A binder for this site on the alpha-glucosidase C-terminal domain-containing protein from Jeotgalibaca porci must reconcile two kinds of chemistry. Aromatic and aliphatic side chains offer surface to bury, but they lie among charged groups and exposed loop backbone that need polar partners once water is displaced.

The target sequence is: NVEKEIADGKIFPYYQKLIQLRKEMPLISDGSYKGILLDDKEVYAYVREKDGQRLLVLNHFYGTDYTLTLPEEYVDEAAEVVIGNYETACLQKEMTLRPYETVAFLLK

The starting design, a helical minibinder of 91 residues, is: GLSEAEEMRLIRMRKRGQRLIRTIVLLLADASEEAEEAGDEEEEARLRRLYDRFKATYNRFQSFLENRDDDLEEAQEILDEFEEIRKELEN

Its first helix supplies most of the interface, supported by the second helix and the following loop. All structures and outcomes here are computed, and none has been checked by experiment. Each candidate is made from, and compared with, the working design, the best found up to that point.

Y51K replaces a second-helix tyrosine that rests against target V2, E5 and I6. Predicted affinity decreases sharply. No reliable bound arrangement emerges, which suggests that lysine cannot stand in for the ring, despite the acidic residue nearby.

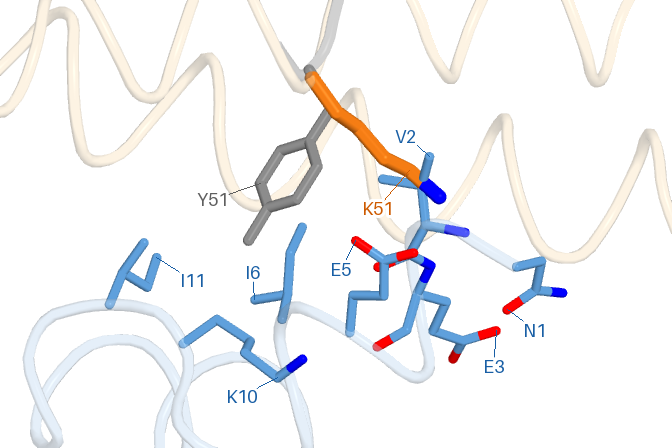
Y51K laid onto the earlier pose near target V2, E5 and I6, with the old side chain gray, the new one orange and target residues blue. These views use one predicted model apiece and draw its polar contacts as dashes; the text counts only contacts that most of the models share.

E33R reverses a first-helix charge that lies near target E3 and forms salt bridges with target R22 and K23. The result is a large predicted loss. The binder cannot be placed with confidence, probably because attraction to the basic pair becomes repulsion.

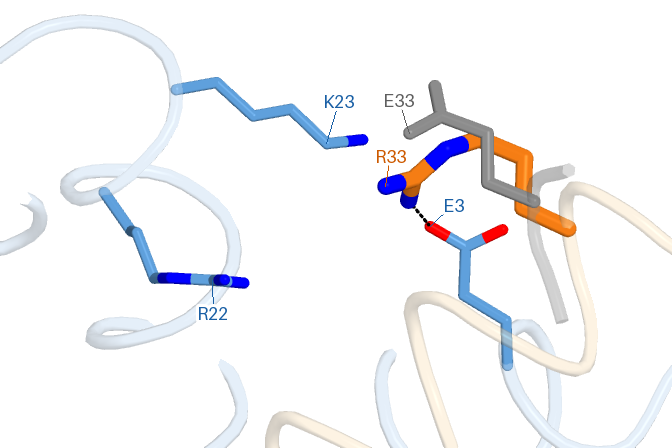
E33R beside target E3, R22 and K23.

One turn earlier, A29E enlarges an alanine nestled against target I19 and R22. This is computed to be unfavorable. The glutamate pairs with target R22 and K23 but approaches the acidic E3, while binder E33 loses its bridge to R22 and binder L26 leaves target L18. The added acid seems to compete with existing interactions.

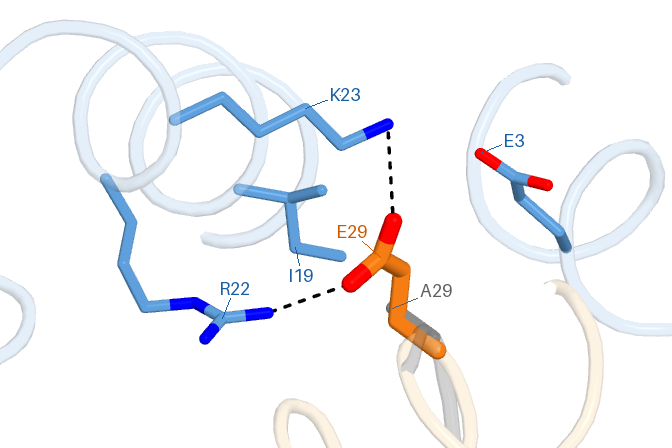
A29E among target E3, I19, R22 and K23.

R19W and R68G replace a first-helix arginine touching target Y33 and Y44 and a loop arginine that contacts target Y62 and pairs with E42. Predicted affinity decreases. Tryptophan retains only Y33, and glycine makes no lasting contact. The missing salt bridge may matter, but the two effects cannot be separated.

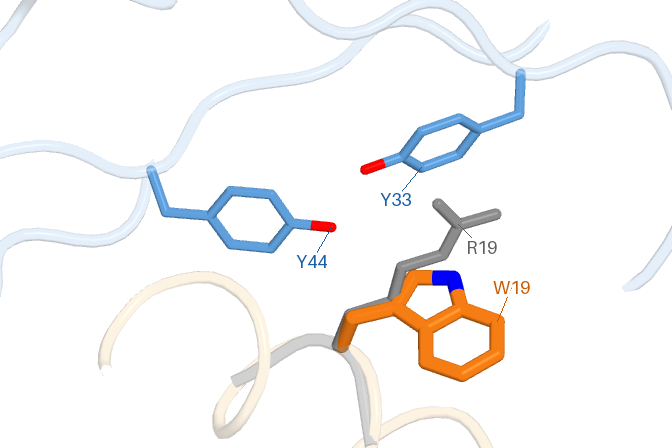
R19W with target Y33 and Y44.

R22E reverses the charge of the binder's own R22, which hydrogen bonds to target Y46 from the first helix. It brings a predicted gain and enters the working design. Glutamate keeps that bond and meets target L18, while binder L26 reaches target I28. The shorter side chain may let the helix settle more snugly.

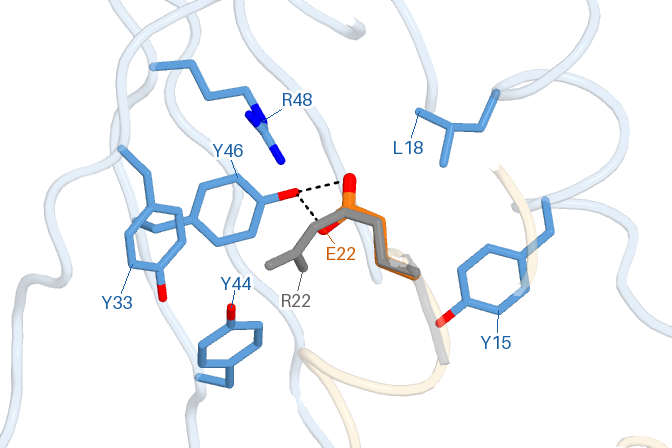
R22E near target Y15, L18, Y46 and R48.

Q18E and A29R put charges on the first helix, where the glutamine contacts target Y44, N59 and F61 and the alanine contacts target I19 and R22. The pair is computed to be unfavorable. In an altered pose, the glutamate bridges to target R48 and the arginine meets target F61, Y100 and T102. One or both charges presumably fit poorly at the original site.

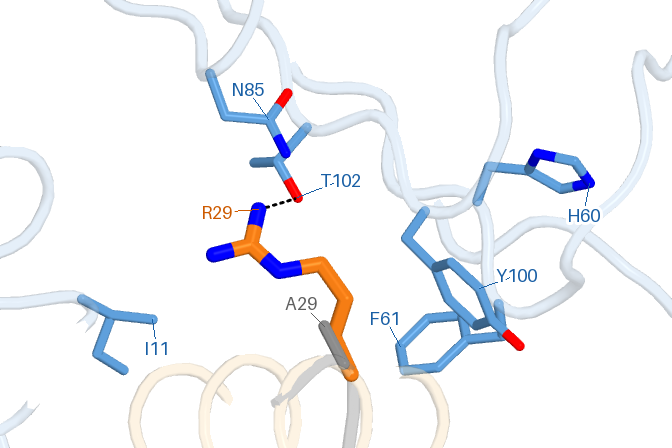
A29R near target F61, Y100 and T102, with the old binder laid onto the new pose.

E33Q neutralizes the partner of target R22 and K23, while E66M changes a second-helix residue lying against target Y100. Predicted affinity is essentially unchanged, and neither is kept. Glutamine hydrogen bonds to R22 and methionine still touches Y100, though binder L26 loses target I28. A neutral polar group may thus suffice at position 33, unless the mutations offset each other.

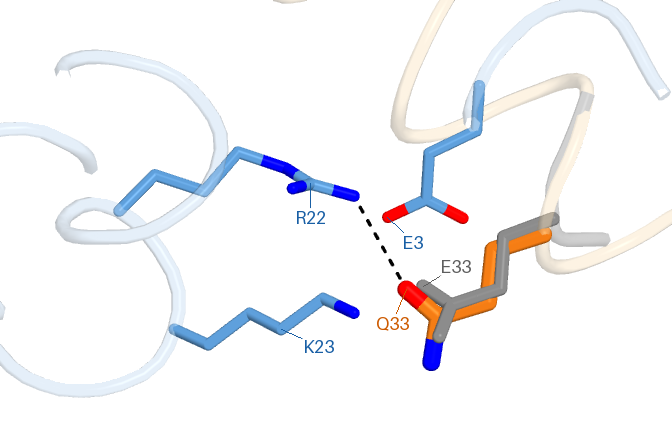
E33Q beside target E3, R22 and K23.

R14K exchanges one base for another where the first helix leans on target F61 and hydrogen bonds to Y62. Predicted affinity increases, so lysine is carried forward. It makes the same contacts, which leaves the improvement unexplained.

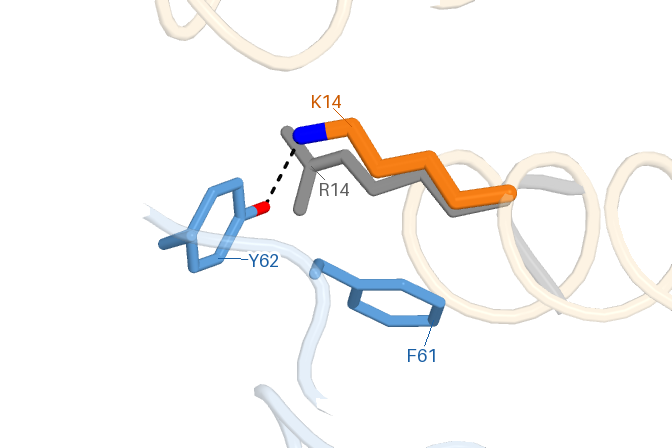
R14K with target F61 and Y62.

E36T alters a first-helix hydrogen bond partner of target N1, and Y58L a second-helix ring that touches target I11 and bonds to the F12 backbone. A large predicted loss follows. The binder relocates, with threonine at target Y100 and leucine at target Y44, suggesting that at least one original residue helps set the pose.

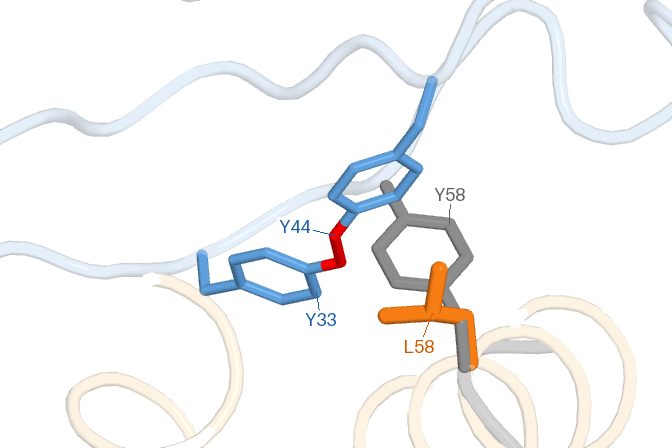
Y58L near target Y33 and Y44, with the old binder laid onto the new pose.

Y51R returns to the tyrosine covering target V2, E5 and I6. It is computed to be strongly unfavorable. In a different pose, the new residue contacts target F61 and Y62 and makes a backbone hydrogen bond with Y44. As with lysine, either the missing ring or the added positive charge could be responsible.

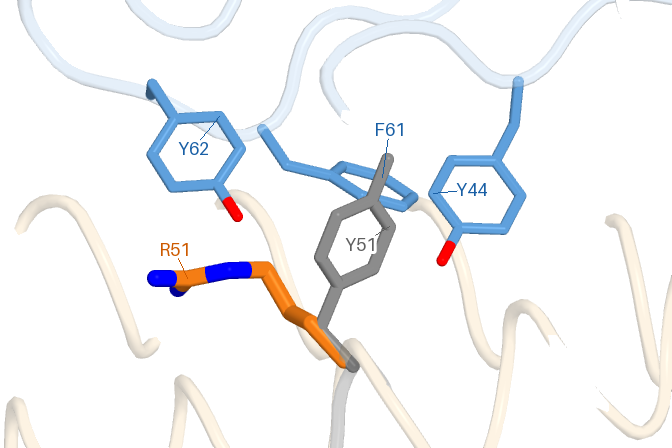
Y51R near target Y44, F61 and Y62, with the old binder laid onto the new pose.

E36Y and R68F substitute aromatic rings for the glutamate bonded to target N1 and the loop arginine beside target Y62. Predicted affinity decreases steeply. The pose shifts, placing tyrosine against target G63, P99 and Y100 and leaving phenylalanine without a stable partner. Lost polar interactions are a plausible cause, though neither mutation is tested alone.

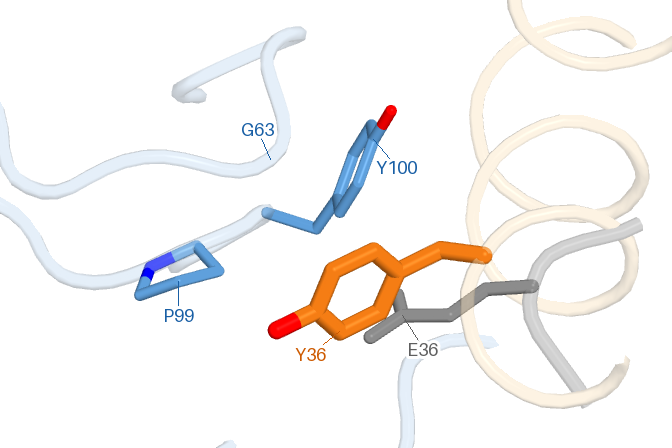
E36Y near target G63, P99 and Y100, with the old binder laid onto the new pose.

L47T changes a second-helix leucine that only grazes target V2. The computed effect is neutral, and leucine stays. Threonine contacts V2, but binder L28 loses that same partner and binder A29 loses a backbone hydrogen bond with target R22, so the changes may cancel.

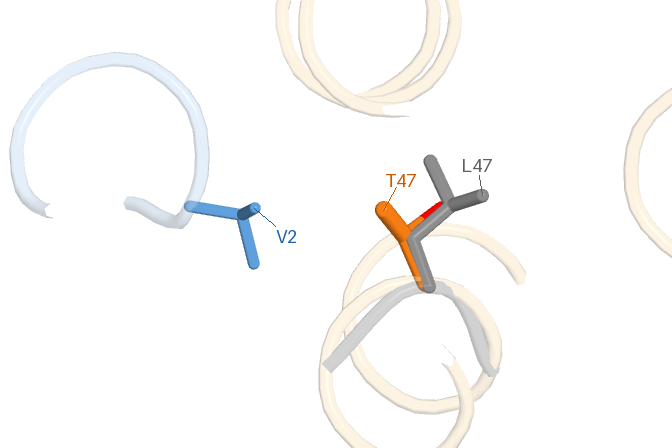
L47T beside target V2.

Q18F and R19W alter first-helix neighbors: the glutamine touches target Y44 and F61 and hydrogen bonds to N59, while the arginine lies on target Y33 and Y44. Together they are computed to be favorable, and both join the working design. Phenylalanine contacts Y44, N59 and F61, and tryptophan contacts Y33, plausibly burying more of this aromatic patch. Tryptophan also appeared in the predicted loss with R68G, so its own contribution is uncertain.

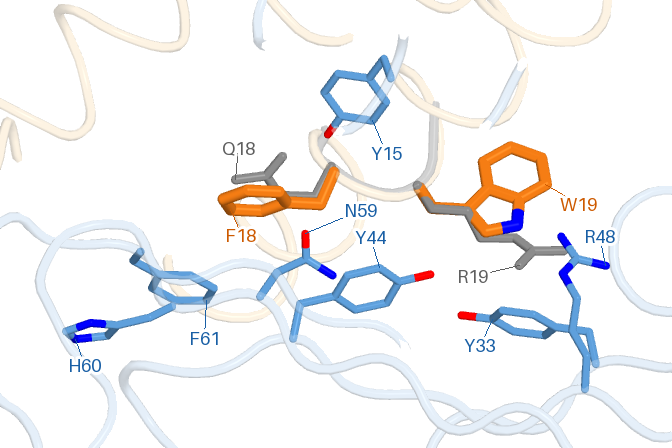
Q18F and R19W among target Y33, Y44, N59 and F61.

Y51E places an acid where tyrosine meets target V2, E5 and I6. Predicted affinity holds about level, and tyrosine is retained. Glutamate preserves those contacts and bonds to the I6 backbone, despite the like charge of E5. Binder R48 loses its bridge to E5, while binder K55 gains a bond to that residue's backbone. The ring therefore appears replaceable, pointing to positive charge as the likelier difficulty with lysine and arginine.

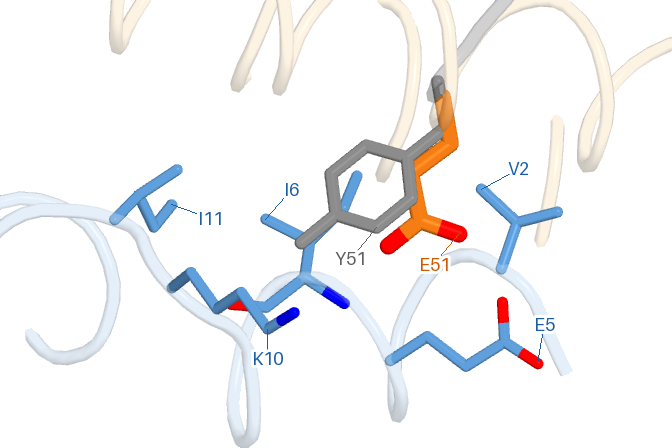
Y51E near target V2, E5 and I6.

L65I moves the branch point of a second-helix side chain that just brushes target F61 and Y62. The outcome is a predicted loss. Isoleucine engages both rings and binder E22 gains a salt bridge with target R48, but binder F18 loses target N59 and binder R68 its bond to target T64. Closer local packing may come at the expense of neighboring contacts.

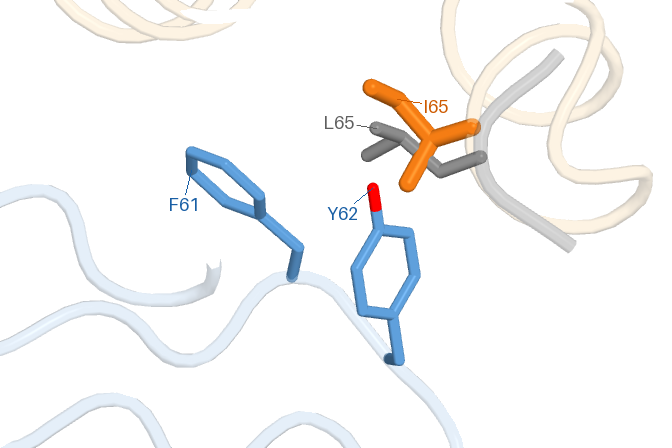
L65I with target F61 and Y62.

F18L makes an aliphatic residue of the ring lying against target Y44, N59 and F61. Little changes in predicted affinity, and phenylalanine remains. Leucine keeps Y44 and F61, while binder M8 reaches target K41 and binder L65 closes on F61. Hydrophobic bulk may matter more here than aromaticity.

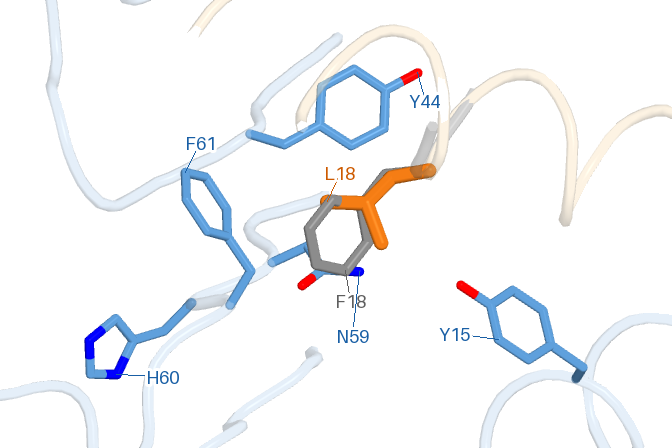
F18L near target Y44, N59 and F61.

K15R changes a first-helix lysine that hydrogen bonds to the backbone of target L37, L38 and D40 and lies across Y44 and F61. It comes with A75M, at a third-helix position with no persistent target contact. Predicted affinity decreases. Arginine keeps the bonds and adds one to target V43 but trades packing against F61 for L38, while methionine stays off the interface. The broader guanidinium may fit less well, although an indirect effect of A75M cannot be excluded.

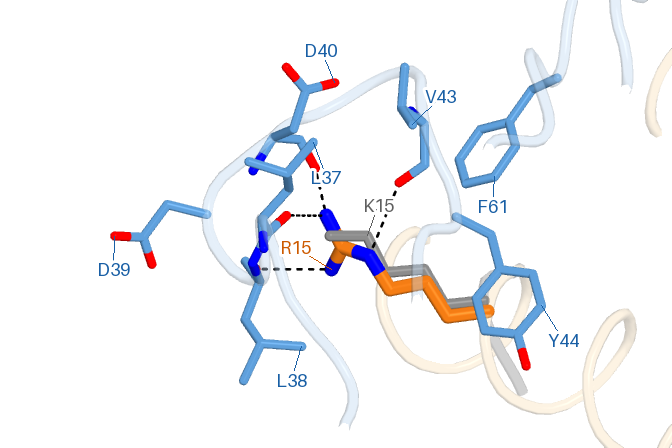
K15R beside target L37, L38, D40, V43, Y44 and F61.

K15S shortens the same lysine, which spans the target's loop backbone and the Y44 and F61 rings. This is computed to be unfavorable. Serine retains only Y44, apparently being too short to reach the loop. Binder I11 and R12 pick up loop contacts, but binder F18 and R68 lose target N59 and T64, respectively.

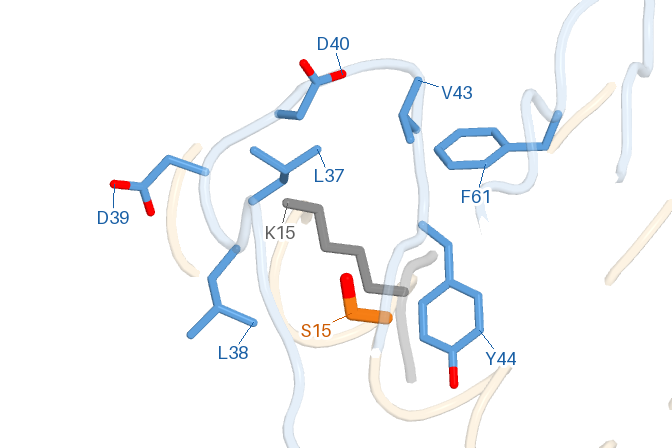
K15S beside target L37, L38, D40, Y44 and F61.

The best design overall carries R14K, Q18F, R19W and R22E, with a confidently modelled interface and a large predicted gain over the start. Its sequence is: GLSEAEEMRLIRMKKRGFWLIETIVLLLADASEEAEEAGDEEEEARLRRLYDRFKATYNRFQSFLENRDDDLEEAQEILDEFEEIRKELEN

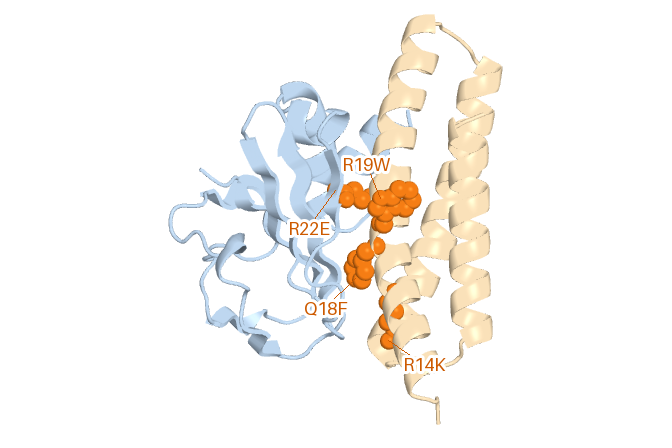
The final complex, with the target pale blue, the binder pale orange and side chains that differ from the start as orange spheres.

The predictions favor a helix that presents hydrophobic side chains to target Y33, Y44 and F61, with phenylalanine or leucine at binder position 18 alongside tryptophan at 19. They favor lysine at 14 beside target Y62, lysine at 15 to reach the loop backbone, and glutamate at 22 to bond with target Y46. Facing target R22 and K23, they prefer a small residue at 29 and glutamate, or possibly glutamine, at 33. On the second helix, tyrosine or glutamate serves at 51, and leucine is preferred to isoleucine at 65. The clearest thing to avoid is positive charge at 33 or 51. Replacing binder E36, Y58 or R68 also warrants caution, although those predicted losses come only from paired mutations.